# A nanobody against an arsenate reductase-like protein, one side chain at a time

A lysine sits on a helix of the arsenate reductase-like protein from Leadbetterella byssophila, flanked in the chain by isoleucines. With a charged tip on a long, greasy stem, lysine offers a binder both polar and nonpolar chemistry. This protein is our target, and the binder is a nanobody of 117 residues.

The target sequence, which may be one domain of the protein: MDTVKIYGIPNCDTVKKAITYLKDNQVPYIFHNFKTDGISPEKLKEWFETFGFNKVVNKSSSTYRALEDKSLVETPESAIKILQATPSMIKRPILENGNNKRIGFKKEEYDELFLK

The starting nanobody: QVQLAESGGGLVQPGGSLRLSCSASGGIERVLREGWYRQAPGKQRELVASIVIILGGETNYADSVKGRFTISRDNVEKRVYLEMNNLKPEDTAVYYCNAITIYGNYWGQGTQVTVSS

A model of the two together, with the target as the first chain:
């Protein structure tokens, strides 16, 4: 039995919606807070492969718009340290249930994992 | 090799103030973010404050220190400071300087801050 891990930033509305879903459906989980716990390069590389680099980097965020040199996040290799330095640019939440992974919160995608 | 060093820790009474300083030896380049973390006995290391250089110096603080602590950076001397005011016993911890550059993620050895009457 795999423990669900959900990654994000606590004050983010989408992260709150995902946590509410897990609680309402009595799914035990561990929350990983990007700001306090950091994120490893290995995990970021894994997510780039799983979801695609451009989906993991949240170019719609105000953090991305404030970045003076956007070339720093044009490739996976250059982006790792930037995402570690400014985790607000990581698309969130990310949910892991063993090999099953989801990015963002869509109820239908969570239903596929947790409901028959 | 970059080495970070903290200074300014010590023993202080509740309500007192301290100023921590962090310097880098070995030449630090292309800094993305600098910060202060702390670890109390038996607890995990936690973020206290950060300053994000690549976002124009945007600062972030843990809720427990907002309004009491201030992070700042001397861009000429390449030093990072943490001004701690109205200190409380729960602020007692080893404080670590952290710097993330395009080349690496560096940590200091830590400086003890003890708040006790």
């Amino acid at each position: 039995m795999d423990t669900v891990k959900i990654y994000g930033i606590p004050n983010c509305d989408t992260v709150k919606k995902a946590i509410t879903y897990l609680k309402d459906n009595q799914v035990p989980y561990i929350f990983h807070n990007f700001k306090t716990d950091g994120i490893s390069p290995e995990k970021l590389k894994e997510w780039f492969e799983t979801f695609g680099f451009n989906k993991v980097v949240n170019k719609s965020s105000s953090t991305y718009r404030a970045l003076e040199d956007k070339s720093l996040v044009e490739t996976p290799e250059s982006a790792i340290k930037i995402l570690q330095a400014t985790p607000s640019m990581i698309k969130r939440p990310i949910l892991e249930n063993g090999n099953n992974k989801r990015i963002g919160f869509k109820k239908e995608e969570y239903d596929e994992l947790f409901l028959k | 090799q970059v080495q970070l060093a903290e200074s300014g820790g010590g023993l202080v009474q509740p309500g007192g103030s301290l100023r921590l300083s962090c310097s880098a030896s070995g030449g630090i380049e292309r800094v993305l973010r600098e910060g202060w973390y702390r670890q109390a006995p038996g607890k995990q290391r936690e973020l206290v404050a950060s300053i994000v250089i690549i976002l124009g110096g945007e600062t972030n603080y843990a809720d427990s220190v907002k309004g009491r602590f201030t992070i700042s950076r001397d861009n000429v001397e390449k030093r990072v400071y943490l001004e701690m005011n109205n200190l409380k016993p729960e602020d007692t911890a080893v404080y670590y300087c952290n710097a993330i550059t395009i080349y690496g993620n560096y940590w200091g050895q830590g400086t003890q801050v003890t708040v006790s009457s």

Every structure and binding effect described here is a computational prediction, not a measurement. Residues are numbered sequentially along each chain, not by an antibody scheme. Replacements are always in the nanobody, mostly in its binding loops, CDR1, CDR2 and CDR3. Each trial is made on the best design so far and compared with it. At the outset that is the starting nanobody, which cannot be placed on the target with confidence.

## The CDR2 and CDR3 loops

What does I54Y + L55S + T101D do to the starting design? The variant is predicted to bind more weakly. CDR2 gains an aromatic ring and trades a leucine for a small polar serine, while CDR3 gains a negative charge. Neither design has a reliable position on the target, so there are no contacts to explain the difference, and no single replacement can be blamed.

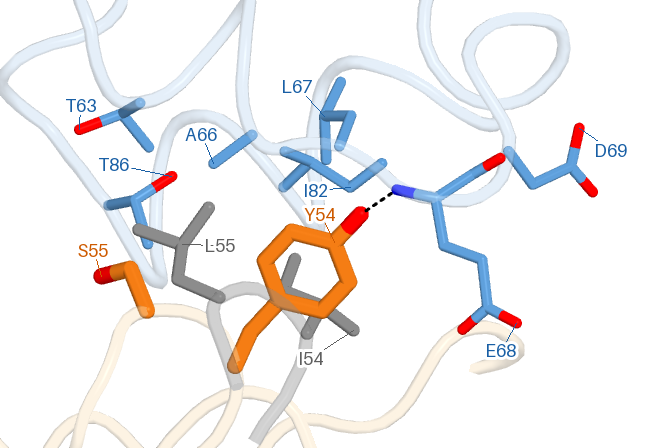
I54Y + L55S near target T63, A66, L67, I82 and T86, with old side chains in gray, new ones in orange and target residues in blue. These views use one predicted model apiece and draw its polar contacts as dashes; the text goes by what most predictions agree on, which may be fewer bonds.

How does T101Y fare on its own? The modelled interaction gets weaker. A compact threonine in CDR3 becomes a large aromatic residue, and the placement of the nanobody remains uncertain. Extra bulk here does not seem to help, though no contacts are available to say why.

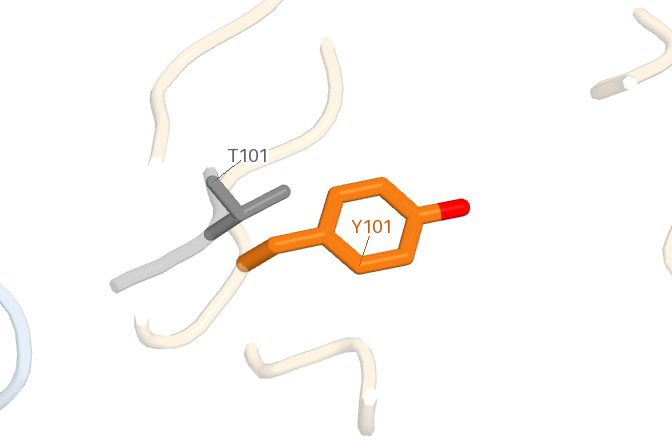
T101Y, with no target residue close enough to be drawn.

What about I54Y + L55I + I100L? This design is predicted to bind much more tightly, and it becomes the best design so far. The nanobody now has a well-defined position. In CDR2, Y54 lies against target L67, I82 and T86 and forms a hydrogen bond with that threonine, while I55 covers target T63, A66 and L67. In CDR3, L100 rests on target Q84 and A85.

Tyrosine plausibly suits this patch because it offers a ring to the nonpolar side chains and a polar group to the threonine. Still, the three replacements arrive together and share the credit. Y54 was also present in the first trial, so it does not guarantee a gain regardless of its neighbours.

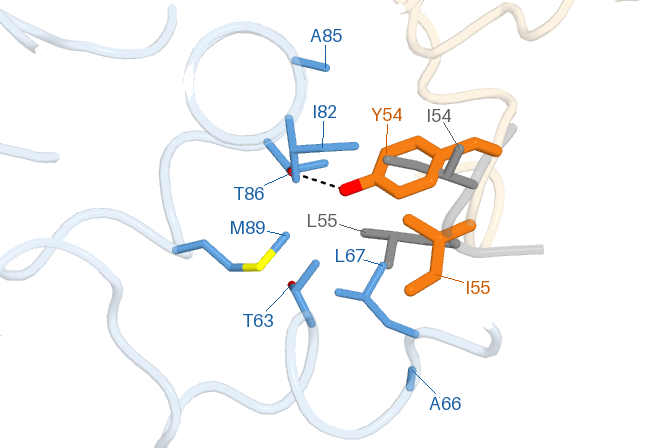
I54Y + L55I beside target T63, A66, L67, I82, A85, T86 and M89.

## Around target K81 and A85

What happens with L32F in CDR1? Predicted binding becomes much weaker. The nanobody's L32 nestles against target K81, I82 and A85, along one helix, whereas the phenylalanine variant has no dependable binding position. Both side chains are hydrophobic, so the likely issue is shape: a flat, rigid ring may not fit where a branched leucine does.

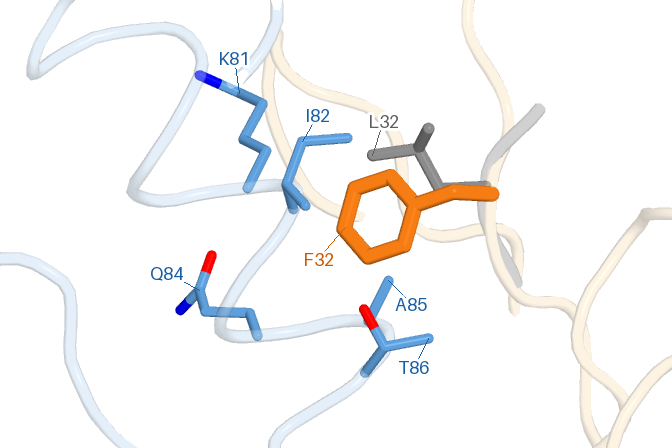
L32F, laid onto the earlier design's pose, with target K81, I82, Q84, A85 and T86.

Does G104S in CDR3 make a difference? The modelled interaction gets stronger, and S104 is carried forward. Glycine and serine alike only graze target K81, so the contacts do not explain the gain. Serine allows fewer backbone conformations than glycine and may steady the loop, but that is an inference.

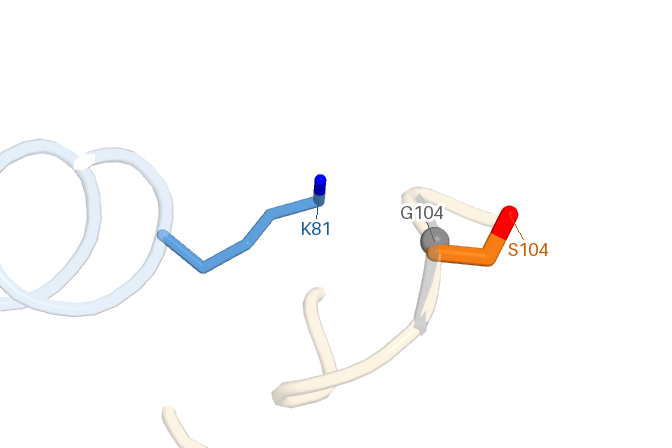
G104S next to target K81.

## From target K35 to Q84

How does the design respond to V52W + E58I + Y103Q? It is predicted to bind far more weakly, and its placement becomes uncertain. Beforehand, V52 in CDR2 sits against target T86, E58 forms a salt bridge with target K35, and Y103 in CDR3 brushes target K81. Tryptophan may be too large for the valine's space, and isoleucine cannot pair with a lysine's charge. Either could hurt, but this trial cannot separate them from each other or from the change at 103.

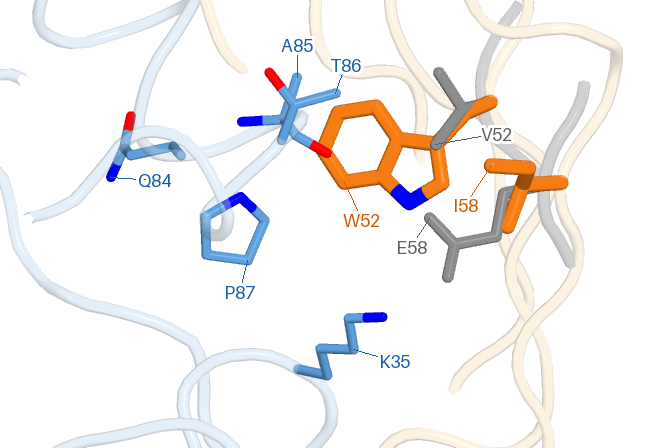
V52W + E58I, laid onto the earlier design's pose, with target K35, Q84, A85, T86 and P87.

And L100Y? The modelled interaction gets much weaker. In the best design so far, L100 lies against target K81, Q84 and A85. Tyrosine keeps those contacts and adds a hydrogen bond to target Q84, but elsewhere in CDR3, I102 loses its contact with target L72. One reading is that the larger ring shifts the loop and costs more than the new bond returns. A variant can look richer at the replaced residue and still be poorer as a whole.

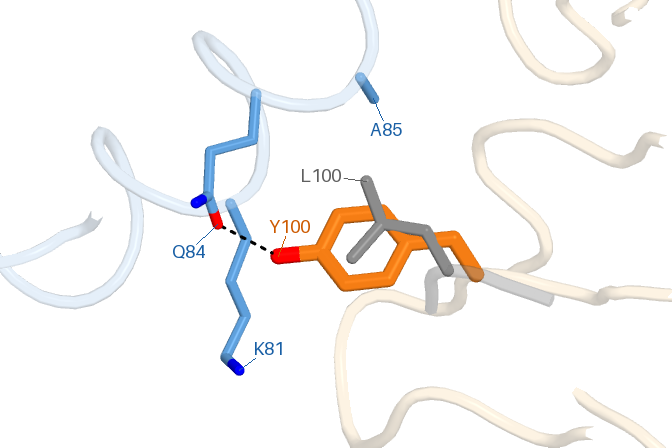
L100Y against target K81, Q84 and A85.

## The nonpolar surface around target L67, L72 and I82

What comes of Y54I + I55L + L100V? Binding is predicted to weaken sharply, and the nanobody can no longer be placed with confidence. These replacements return CDR2 to its starting sequence and shorten the side chain at 100. They remove the tyrosine that touches target L67 and I82 and hydrogen-bonds to target T86, reshape the residue over target T63 and A66, and leave less reach toward the helix bearing target A85. All three new residues are hydrophobic, which suggests that greasiness alone is not enough at these positions taken together.

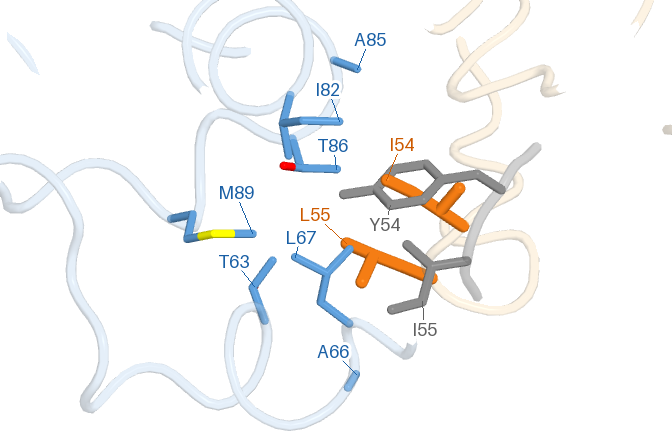
Y54I + I55L with target T63, A66, L67, I82, A85, T86 and M89.

Does I102Y change the picture? Predicted binding stays about the same, so I102 remains. Isoleucine and tyrosine both lean on target L72 and I82. This CDR3 position appears to have room for either a branched or an aromatic side chain, and the larger one finds no new partner.

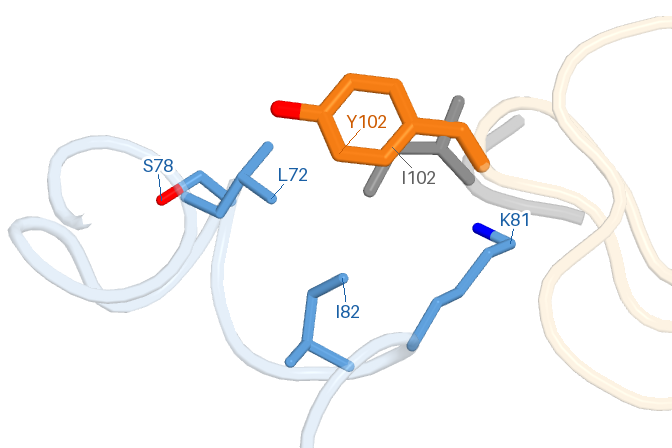
I102Y near target L72, S78, K81 and I82.

## The helix face at target K81, Q84 and A85

What is the effect of R33Q + Y103H + S104L? The variant is predicted to bind much more weakly, and it has no trustworthy pose. R33 in CDR1 normally donates a hydrogen bond to the backbone of target Q84 and rests on target A85. Glutamine is shorter and uncharged, so it may fail to reach. Y103 and S104 have only glancing contact with target K81, but the serine has already proved useful, so the loss cannot be assigned to R33Q alone.

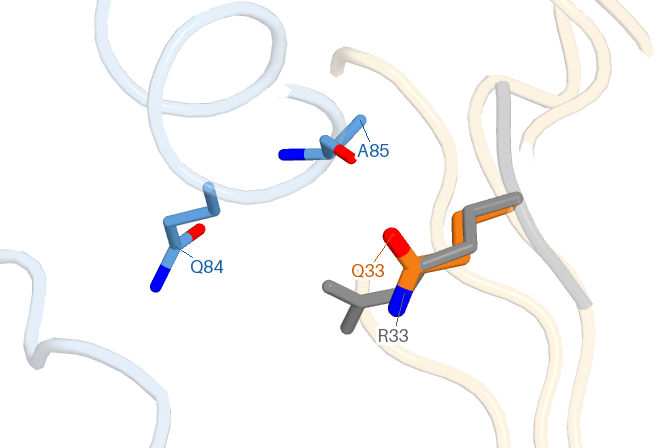
R33Q, laid onto the earlier design's pose, beside target Q84 and A85.

What does N105Y do in CDR3? It makes the modelled interaction stronger, and it joins the best design so far. Asparagine only skims target K81. Tyrosine settles against target K81 and Q84 and forms a hydrogen bond with the glutamine. An aromatic ring is a good partner for the hydrocarbon stem of a lysine, which probably contributes to the gain.

Tyrosine at 100 also formed a hydrogen bond to target Q84, with the opposite outcome. The difference may be that Y105 fills underused space, while Y100 displaces a leucine that already fits.

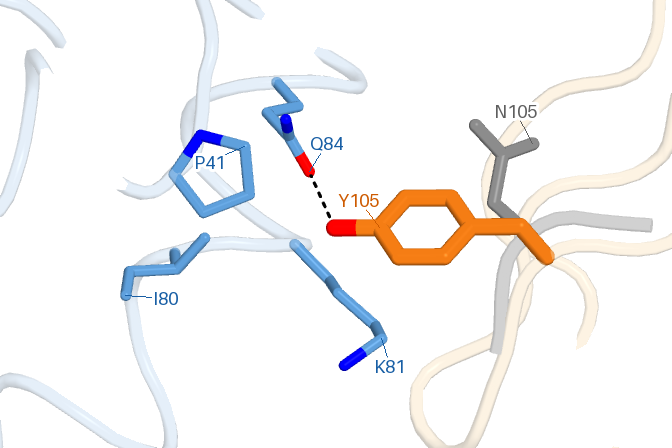
N105Y with target P41, I80, K81 and Q84.

How does L32A compare? Predicted binding drops steeply, and the docked position becomes unreliable. Alanine's methyl group is unlikely to span target K81, I82 and A85 as leucine does. With both a smaller and a larger side chain faring badly, position 32 looks like a close fit.

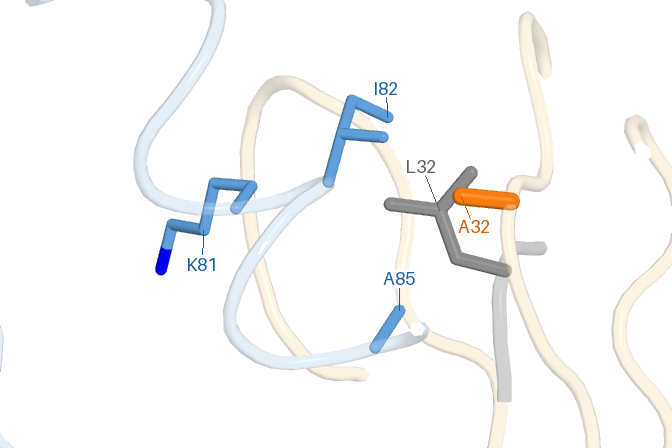
L32A facing target K81, I82 and A85.

## The edge of the interface near target K81 and L72

What if S104G puts the glycine back? The design is predicted to bind far more weakly, and the complex is no longer modelled with confidence. S104 has only a marginal contact with target K81, too little to explain such a loss. The direction agrees with the earlier G104S trial, now with Y105 present, and again fits the idea that serine helps hold CDR3 in shape.

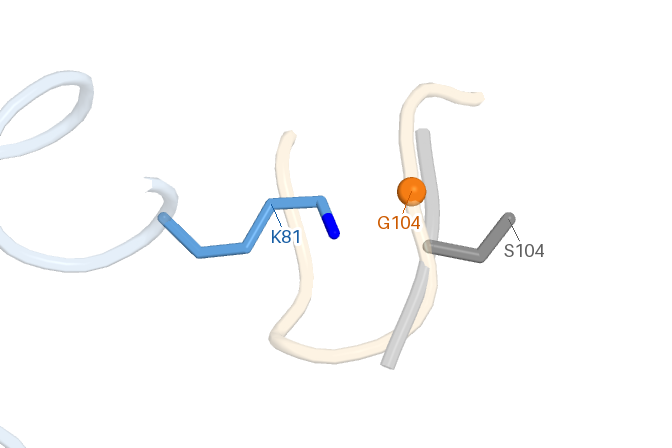
S104G close to target K81.

What about Y103E, one position over? The modelled interaction is essentially unchanged, and Y103 is kept. Glutamate might be expected to pair with target K81, but like the tyrosine it only grazes the lysine, and no salt bridge appears. The nanobody's I102 picks up a contact with target I82, without a clear overall benefit. Position 103 seems to tolerate quite different chemistry, which hints that the earlier combinations involving it suffered mainly from their other replacements.

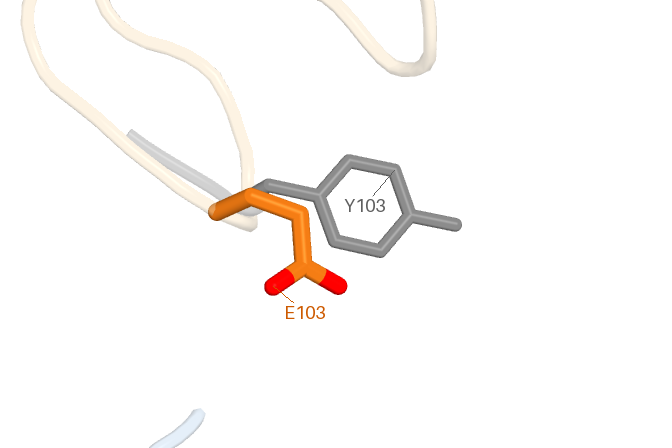
Y103E, with no target residue near enough to be shown.

How does R30N + I55L + L100N turn out? The predicted interaction becomes much weaker, with no settled position for the nanobody. R30 in CDR1 has only a light touch on target L72. The other two residues are more involved, I55 with target T63, A66 and L67, and L100 with target K81, Q84 and A85. Leucine branches differently from isoleucine, and asparagine puts a polar amide where a hydrophobic side chain was lying. The latter is a plausible cause, but none of the three is tested alone.

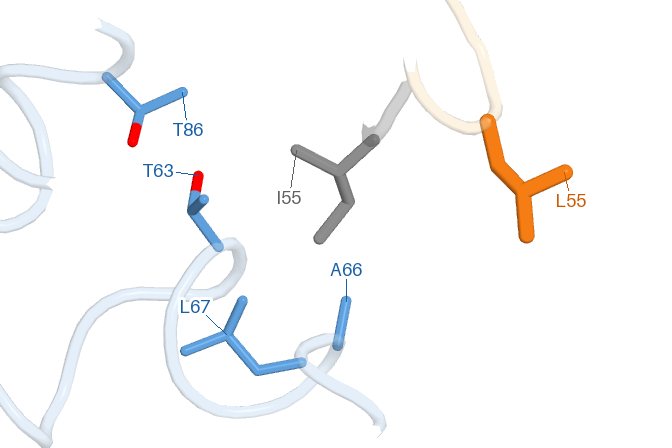
I55L, laid onto the earlier design's pose, with target T63, A66, L67 and T86.

What follows from T101L? This variant is predicted to bind much more weakly, and its pose is uncertain. T101 makes scarcely any contact with target K81, so lost contacts do not account for the result. Tyrosine here was also unfavorable in the starting design. Threonine's small, branched side chain may support the conformation of CDR3 between L100 and I102.

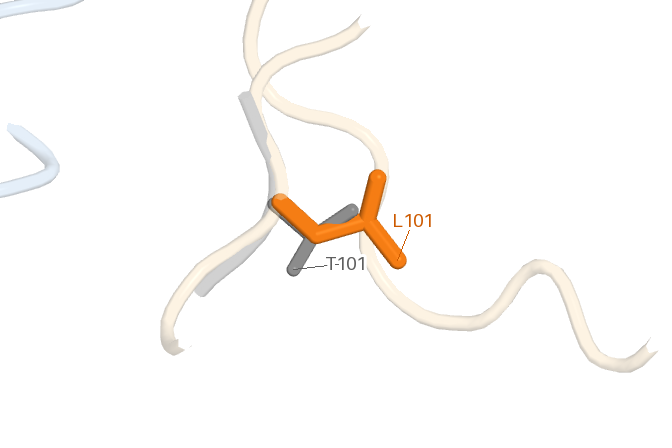
T101L, for which no target residue lies close enough to be drawn.

## The patches at target I82 and A66

What does L32Y do in CDR1? The modelled interaction weakens greatly, and the nanobody loses its defined placement. Leucine's fit against target K81, I82 and A85 is exchanged for a bulky ring with a hydroxyl group. Tyrosine is accepted at 54, 102 and 105, but the space at 32 appears to be the wrong shape for it.

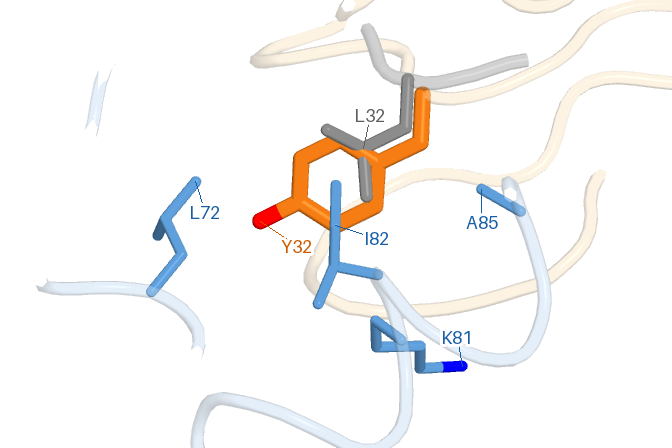
L32Y among target L72, K81, I82 and A85.

How does L32F fare now that S104 and Y105 are in place? Once again, binding is predicted to be much weaker. L32 still contacts target K81, I82 and A85, and the phenylalanine variant again cannot be docked reliably. The gains in CDR3 do not compensate. Since phenylalanine has no hydroxyl, the ring itself is the likelier problem for both aromatic replacements.

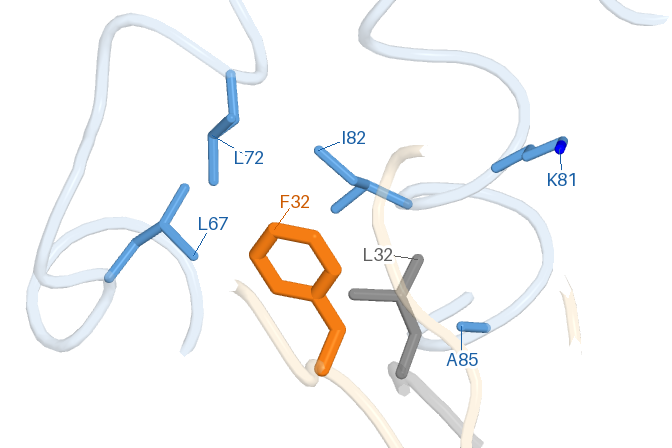
L32F with target L67, L72, K81, I82 and A85.

And what of I55Y + L100W + T101E? The modelled interaction gets far weaker, leaving no credible pose. Large rings replace I55, over target T63, A66 and L67, and L100, over target K81, Q84 and A85. A negative charge replaces T101, at the fringe of target K81. Crowding at 100 would agree with L100Y, and sensitivity at 101 with the single replacements there, but the individual contributions remain unknown.

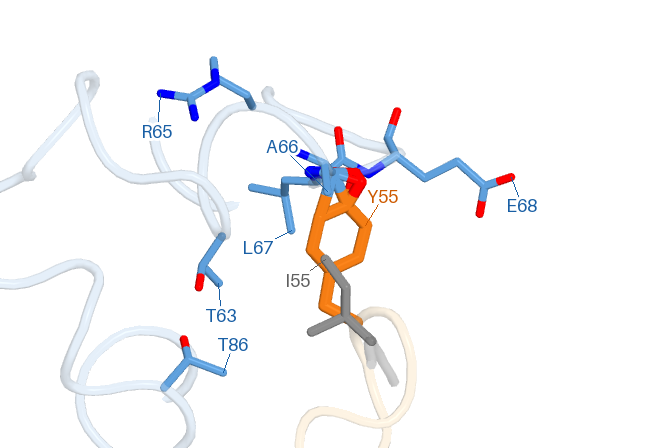
I55Y near target T63, R65, A66, L67, E68 and T86.

## The whole interface

The best design overall carries I54Y + L55I + I100L + G104S + N105Y. It has a confidently modelled interface and is predicted to bind much more tightly than the starting nanobody.

Its sequence: QVQLAESGGGLVQPGGSLRLSCSASGGIERVLREGWYRQAPGKQRELVASIVIYIGGETNYADSVKGRFTISRDNVEKRVYLEMNNLKPEDTAVYYCNALTIYSYYWGQGTQVTVSS

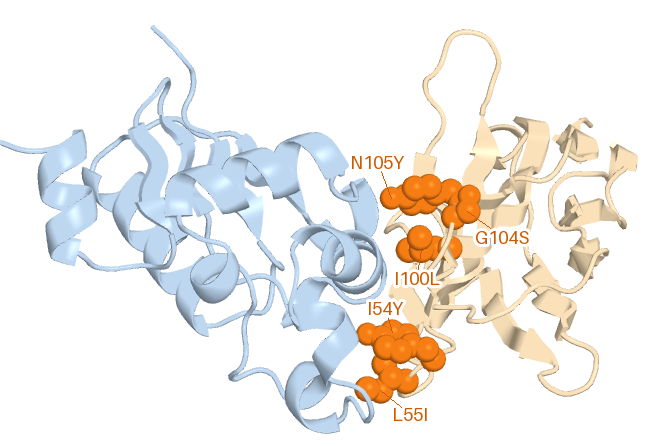
The final complex, with the target in pale blue, the nanobody in pale orange and the side chains that differ from the start as orange spheres.

What does this target want from a binder? The predictions favor close-fitting cover for the helix bearing target K81, I82, Q84 and A85. That means leucine at nanobody positions 32 and 100, and a tyrosine at 105 that lies along target K81 and hydrogen-bonds to target Q84. On the neighbouring patch, they favor Y54 against target L67, I82 and T86, with I55 over target T63, A66 and L67, although the evidence for this pair comes only from combined replacements.

Other contacts complete the modelled interface, none of them tested in isolation. R33 reaches the backbone of target Q84, V52 sits on target T86, and E58 pairs with the charge of target K35. From the framework, N60 hydrogen-bonds to the backbone of target K35, and L47 rests on target T36.

Within CDR3, the predictions favor keeping the small polar T101 and S104 despite their slight contact with the target, while positions 102 and 103 allow some freedom. They argue against aromatic rings or alanine at 32, tyrosine at 100, larger hydrophobic residues at 101 and glycine at 104. In these models, added bulk pays off where it creates a new contact, as at 105, and tends to cost where a leucine already fits.